The target is an 8-oxo-dGTP diphosphatase from Lactobacillales: MKEINVVGAIMIKNNEVFCCQRPFDKTLGGLWEFPGGKIEKNETEEKALYREIVEELECEIQNLNFFERTSYVYDFGKVNLSTFTCEIVTGEPVLTEHLDAKWLPYHKLDTVDWAPADIPIVKKLMTIDDVRNGYDK

The starting design was a 78-residue minibinder: QELSPEELLEAIARRLRQIYEIEKRLGRGSRAARFVREKRREYDFQLADLMEQQDPDALRRLLEEVEAFVAYAREHFQ

Backbone model:
């Protein structure tokens, strides 16, 4: 089974998470994801994430902290997703590839249609918000 | 004869992909597409709940349900 190693950025600002919508002409088009991409040969996860965010959003991130690693088996291969929480250094992201984007508070993360591989991460983020804020969904 | 938890996960994912393709074919603004999307989202979240423990019986039940919905959707939505 083909394995695909990807990284994703959980960009946090004002207790909101930056969520991106995949272009319609791509695999799983129209579904939502954390911005990021494939780890390249001889590239660390963190280096891949810095590179992907510059490419996709024209911004720099800082304070990367490992959040969670999960796997999802698609018909085209097994996706291994490593996610990191992080912050934008300055400014706002500029979409170069994605169709749309939203800043969502933790308790509203399930209001967009996430790609399956990202759902375990989303659920974990929403659980943390429930404990910290005591918010009923 | 029985599928392993990993094989069950793969089978469910293939069916969810089929549901997604049906949804896309129906068109984003249609009532049918919205119905299919909501069912797929429910299944996606159920699968995510099962991925940590990978209980074979729960996975088999989900696979059966998703297969039934694929068959239903193919019969009733074009």
């Amino acid at each position: 089974m083909k394995e695909i190693n990807v990284v994703g950025a959980i960009m946090i600002k004002n207790n909101e998470v930056f969520c991106c919508q995949r272009p319609f002409d791509k695999t799983l088009g129209g579904l939502w994801e954390f911005p990021g991409g494939k780890i390249e040969k001889n590239e660390t996860e963190e280096k891949a994430l810095y590179r992907e965010i510059v490419e996709e959003l024209e911004c720099e991130i800082q304070n990367l902290n490992f959040f969670e690693r999960t796997s999802y088996v698609y018909d085209f291969g097994k996706v291994n997703l490593s996610t990191f929480t992080c912050e934008i250094v300055t400014g706002e992201p500029v979409l170069t590839e994605h169709l749309d984007a939203k800043w969502l508070p933790y308790h509203k993360l399930d209001t967009v249609d996430w790609a399956p591989a990202d759902i375990p991460i989303v659920k974990k983020l929403m659980t943390i918000d429930d404990v910290r804020n005591g918010y009923d969904k | 004869q029985e599928l392993s938890p990993e094989e069950l996960l793969e089978a469910i994912a293939r069916r969810l992909r089929q549901i997604y393709e049906i949804e896309k074919r129906l068109g984003r603004g249609s009532r049918a597409a919205r119905f299919v999307r909501e069912k797929r989202r429910e299944y996606d979240f159920q699968l995510a709940d099962l991925m940590e423990q990978q209980d074979p019986d729960a996975l088999r039940r989900l696979l059966e349900e998703v297969e039934a919905f694929v068959a239903y959707a193919r019969e009733h939505f074009q």

The site combined several kinds of surface. The target offered a helix carrying I119, P120 and K123, a loop with the acidic D110 and D113, a strand with Y72 and V73 leading to D75, and a hydrophobic patch at L28 and L31. The binder's first helix lay by the strand and the patch, while its second ran along the acidic loop and the target's helix. All structures and outcomes here were computed, with each ranking drawn from a predicted interface and none from an experiment.

The first design was R41→M. In the binder's second helix, R41 hydrogen-bonded to the backbone of the target's D110 and V112, and both packed and formed a salt bridge with D113. The design ranked far lower than the start. Methionine still rested on D113 but made none of the polar contacts, which suggests that this loop needed arginine's charged, hydrogen-bonding tip as well as its length.

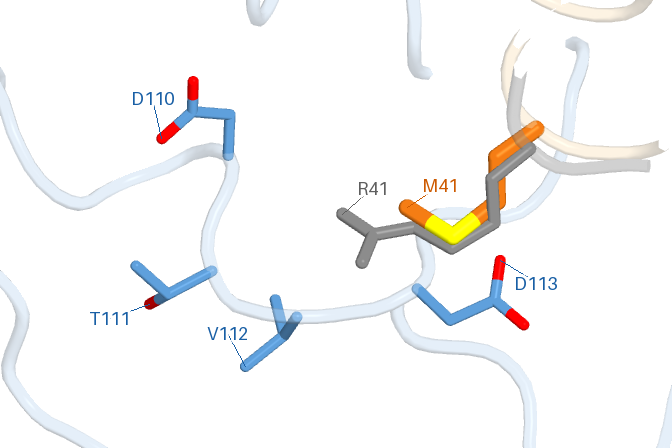
R41→M beside the target's D110, V112 and D113, with the old side chain gray, the new one orange and target residues blue. In every panel, a dashed line is a polar contact in that particular model; a bond that most other predictions lack is treated as absent in the text.

Next came E10→D + R37→Y + R40→V. E10 lay against the target's V73, R37 grazed D113, and R40 formed a salt bridge with it. The predicted effect was strongly negative, and the binder could not be placed with confidence. Removing positive charge near the acidic loop may have hurt, though the swaps cannot be separated.

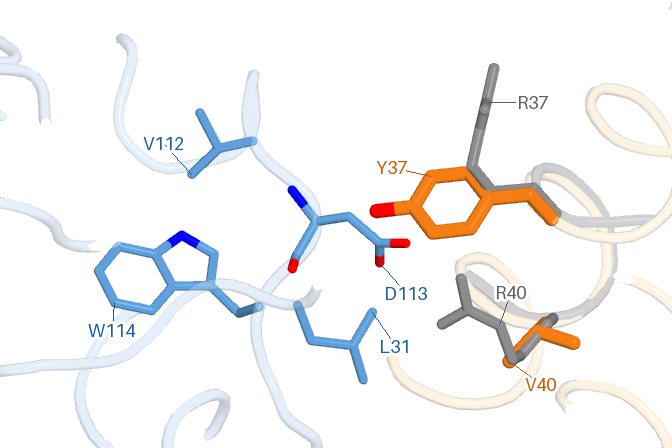
R37→Y and R40→V near the target's D113 and W114, overlaid on the earlier design's pose.

R41→A + L47→V + M51→V shortened the arginine at the acidic loop and two residues resting on the target's Y72. This ranked far below the start. A41 hardly reached D113, V47 stayed on Y72, and V51 only brushed S71. Losing arginine's polar contacts was a likely cause, perhaps along with thinner cover over Y72.

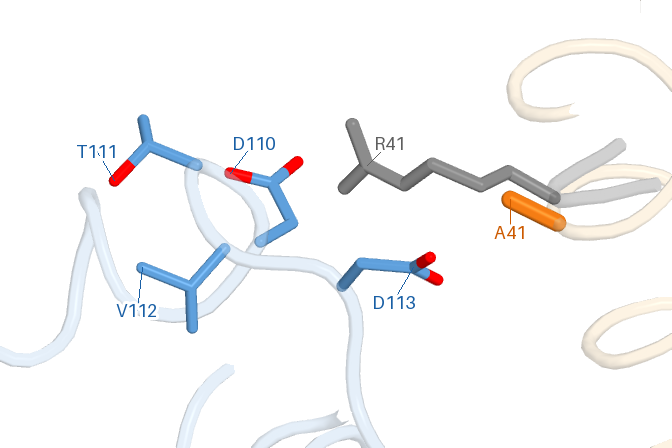
R41→A beside the target's D110, V112 and D113.

Y20→K replaced a first-helix tyrosine that sat on the target's L28 and L31 and hydrogen-bonded to the backbone of G29. It ranked lower. Lysine kept the hydrogen bond and the L31 contact but lost L28. A slim, charged chain probably covered the leucines less well than a ring.

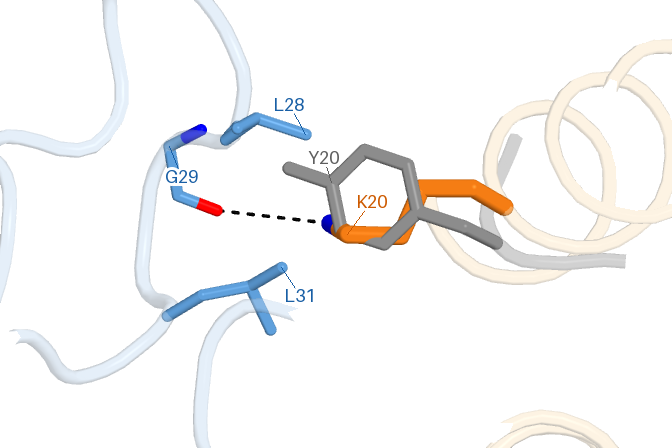
Y20→K with the target's L28, G29 and L31.

E6→K + R41→E reversed two charges, one at a residue skimming the target's M1 and one at the arginine paired with D113. The ranking fell steeply, and no reliable pose emerged. Glutamate would be expected to repel the acidic loop, although the swap at 6 may also have contributed.

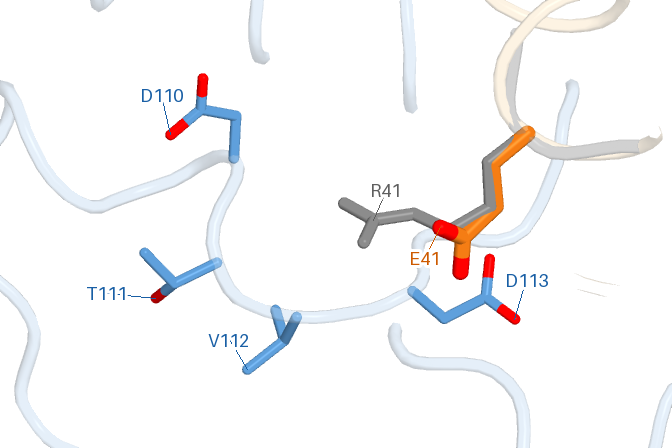
R41→E by the target's D110, V112 and D113, superposed on the earlier design's pose.

In R17→L + R37→F, hydrophobic residues replaced the salt-bridge partner of the target's D75 and the arginine at the edge of D113. The predicted effect was large and negative. L17 packed against D75 and F37 against D113, while the unchanged R41 lost its salt bridge and packing there. Crowding carboxylates with greasy groups, and disturbing R41, plausibly cost more than the new packing returned.

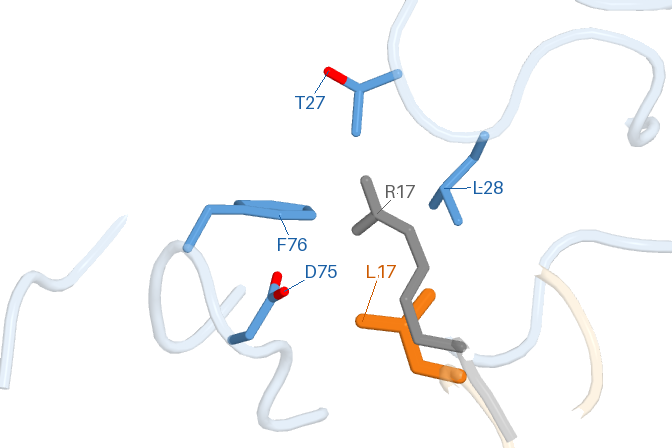
R17→L near the target's L28, D75 and F76.

E23→M + L47→R removed a negative charge near the target's D113 and changed a leucine lying on Y72. The design ranked much lower, with no dependable placement. Any relief of repulsion may have been outweighed by putting a charge at a hydrophobic contact, but without a pose that remains a guess.

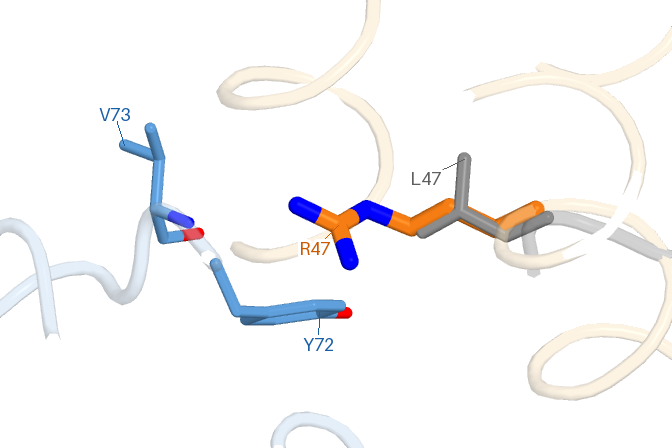
L47→R by the target's Y72 and V73, laid over the earlier design's pose.

A13→K + Y20→L + F45→Y altered the binder's contacts with the target's Y72, the leucine patch, and I119 and K123, respectively. It too ranked far lower, and its pose was uncertain. A lysine in alanine's small space or the missing ring at 20 could explain this, and the tyrosine at 45 could not be judged separately.

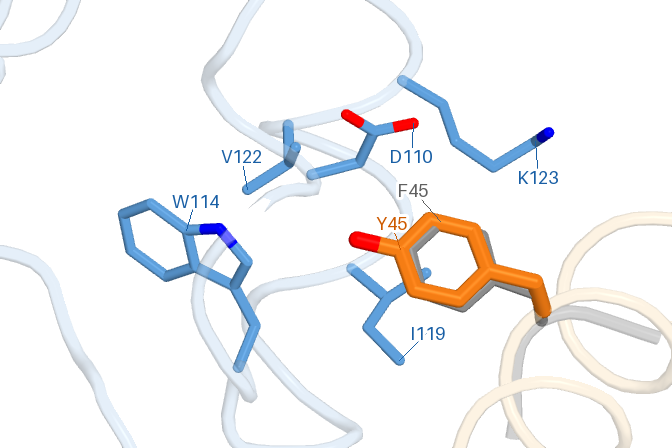
F45→Y among the target's I119, V122 and K123.

A13→Q + R41→K enlarged the alanine on the target's Y72 and kept a positive charge facing the acidic loop. The predicted effect was sharply negative, again without a trustworthy pose. Lysine lacks arginine's forked array of hydrogen-bond donors, so charge alone may not have sufficed, though glutamine might also have crowded Y72.

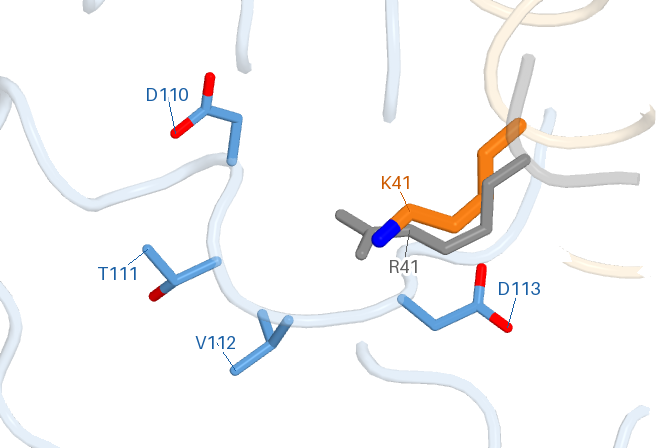
R41→K beside the target's D110, V112 and D113.

E10→D + D44→S trimmed two acidic residues. E10 touched the target's V73, and D44 lay on I119, near the like-charged D113. This design ranked well below the start, a large drop. D10 still met V73, but S44 scarcely reached I119 and the binder's M51 came off Y72. Lost packing may have mattered more than the reduced repulsion.

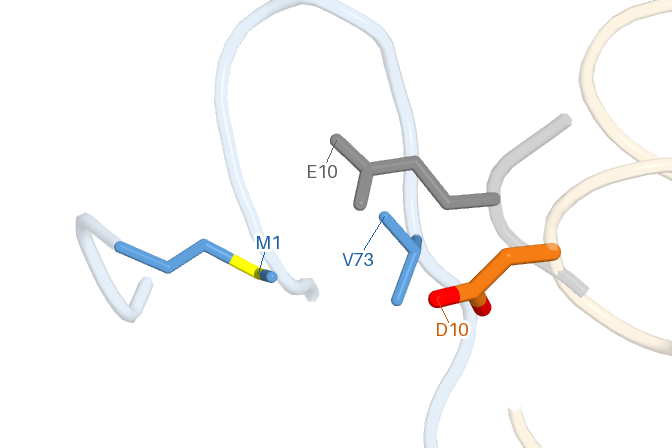
E10→D near the target's M1 and V73.

R14→L changed a first-helix arginine that had no consistent contact with the target. It ranked higher and became the running best. L14 only grazed the target's D75, while the binder's R17 gained packing on L28. The leucine may have helped its neighbor settle, but the contacts do not fully explain the gain.

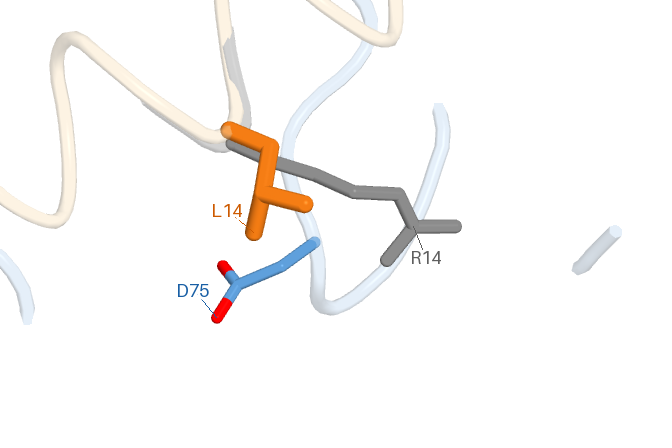
R14→L near the target's D75.

On that background came R34→E + F45→W. R34 made no lasting contact, whereas F45 rested on the target's I119 and K123. The predicted effect was positive, and both swaps joined the running best. E34 also stayed clear of the target, but W45 kept the old contacts and reached D110 and V122. The broader ring filling more of this surface is the natural explanation, although it was never tested without E34.

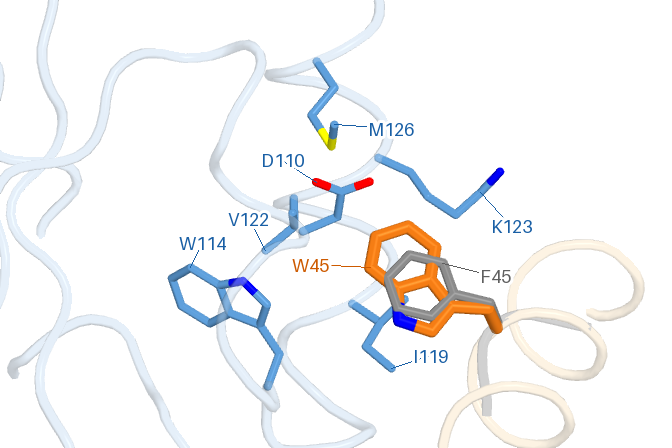
F45→W among the target's D110, I119, V122 and K123.

Y20→M + L47→F exchanged the ring on the target's leucine patch for a flexible chain and put a ring in place of the leucine on Y72. It ranked lower than the running best. M20 touched L28 and L31 without the G29 hydrogen bond, and F47 stayed on Y72. The binder's L9 and A13 gained contacts around V73, while E10 left V73 and D44 left I119. This suggests a less favorable seating, which either swap could have caused.

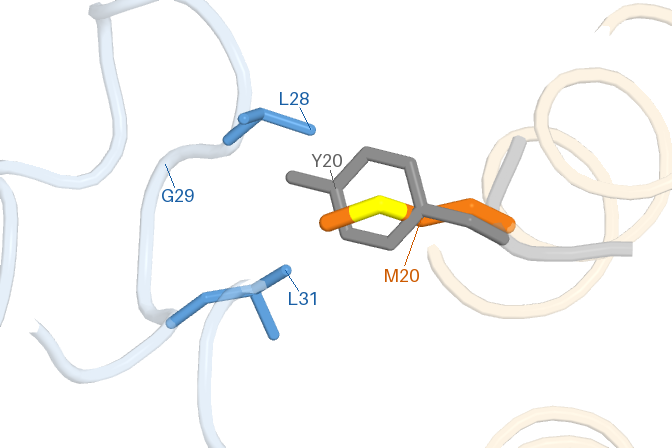
Y20→M with the target's L28, G29 and L31.

A48→M enlarged a second-helix alanine that, in the running best, sat against the target's I119 and K123. The ranking dropped a long way. Methionine touched more of the target, reaching Y72, P116, I119 and P120. The space probably suited only a small residue, so the extra contacts may have reflected crowding.

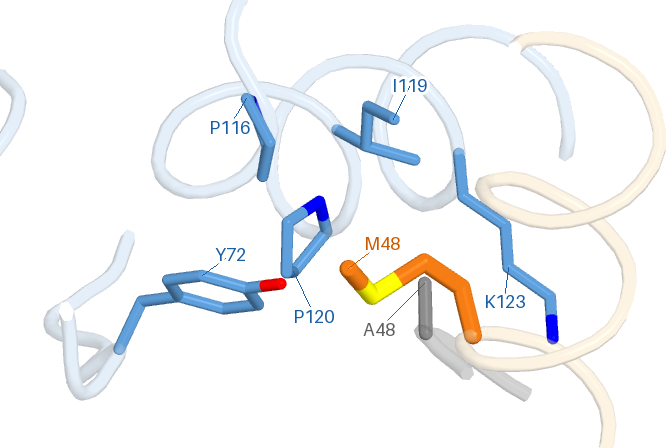
A48→M among the target's Y72, P116, I119 and P120.

Y20→V + R41→L put branched hydrophobic residues in place of the ring on the target's leucines and the arginine at its acidic loop. The predicted effect was heavily negative, and the binder found no convincing position. That agreed with earlier results, since valine offers little surface and leucine has no polar tip.

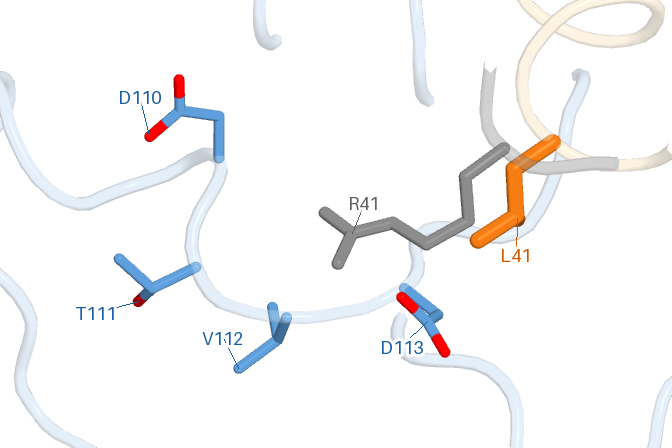
R41→L beside the target's D110, V112 and D113.

R17→H + R37→D + R40→E replaced three arginines. R17 paired with the target's D75, R37 now packed on D113, and R40 formed a salt bridge with D113. The design ranked far lower and had no reliable pose. New carboxylates facing an acidic loop were the likeliest problem, though histidine's share is unknown.

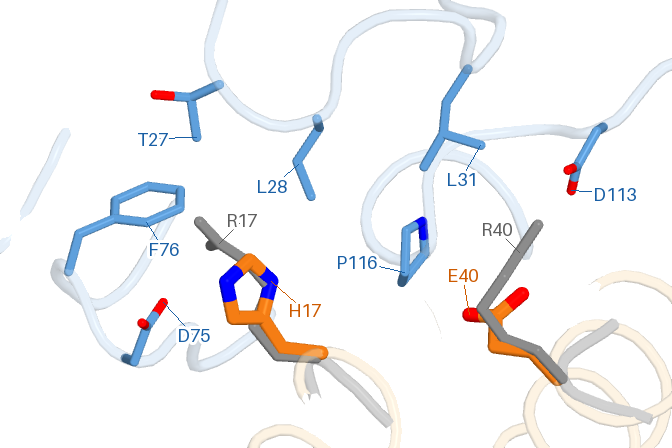
R17→H and R40→E near the target's D75 and D113, overlaid on the earlier design's pose.

R17→N + Y20→F + D44→E changed the partner of the target's D75, the tyrosine on L28, G29 and L31, and the aspartate on I119. It ranked higher, and all three swaps entered the running best. N17 barely met D75, F20 kept both leucines without the G29 hydrogen bond, and E44 packed on P116 while remaining near D113. Elsewhere, the binder's E21 came close to the like-charged D75, and M51 left Y72. These contacts do not clearly explain the gain or single out a swap, but neither the D75 salt bridge nor the G29 hydrogen bond appeared essential.

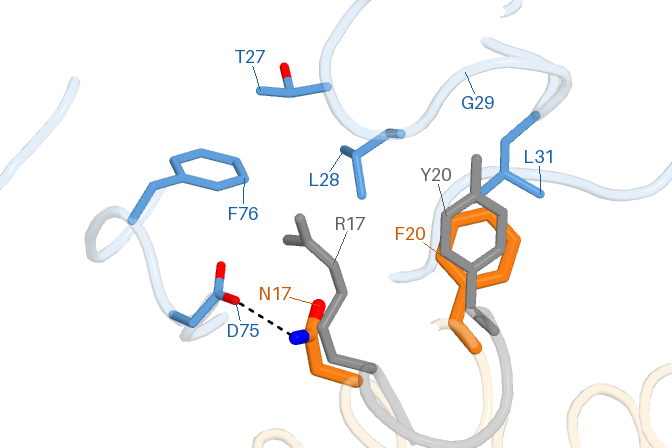
Y20→F and R17→N near the target's L28, G29, L31 and D75.

E6→D + V70→L changed a residue now brushing the target's K78 and a valine in the binder's third helix with no stable target contact. The ranking was essentially unchanged, so neither swap was kept. Neither new residue engaged the target, which probably explains the lack of effect.

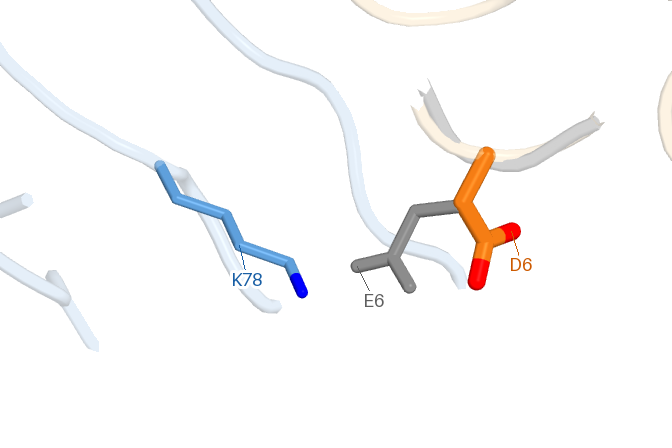
E6→D near the target's K78.

The best design overall carried R14→L + R17→N + Y20→F + R34→E + D44→E + F45→W. It ranked far higher than the start and had a confidently predicted interface, in which L14 now packed on the target's V73.

Its sequence was: QELSPEELLEAIALRLNQIFEIEKRLGRGSRAAEFVREKRREYEWQLADLMEQQDPDALRRLLEEVEAFVAYAREHFQ

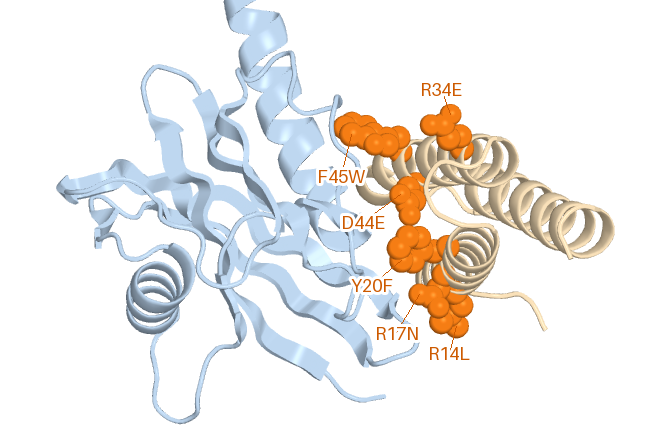
The whole final complex, with the target pale blue, the binder pale orange and side chains that differ from the start as orange spheres.

For this target, the predictions favor an arginine at binder position 41, reaching D113 and the backbone of D110 and V112. Every design that replaced it ranked far lower, though only methionine was tried alone. They also favor keeping R37 and R40 beside that loop, on evidence from combined swaps.

Around this polar anchor, the predictions favor a large aromatic at 45, with tryptophan covering the target's I119, V122 and K123, and an aromatic ring at 20 over L28 and L31, with no need for a hydroxyl. Alanine suited 48, and leucine at 14 ranked above arginine. The best design also kept A13 and L47 on the target's Y72, had E44 against P116, and paired D49 with K123, although none of these was tested alone. The things to avoid are bulk at 48, lysine at 20, and acidic or greasy replacements for the arginines facing the target's acidic loop.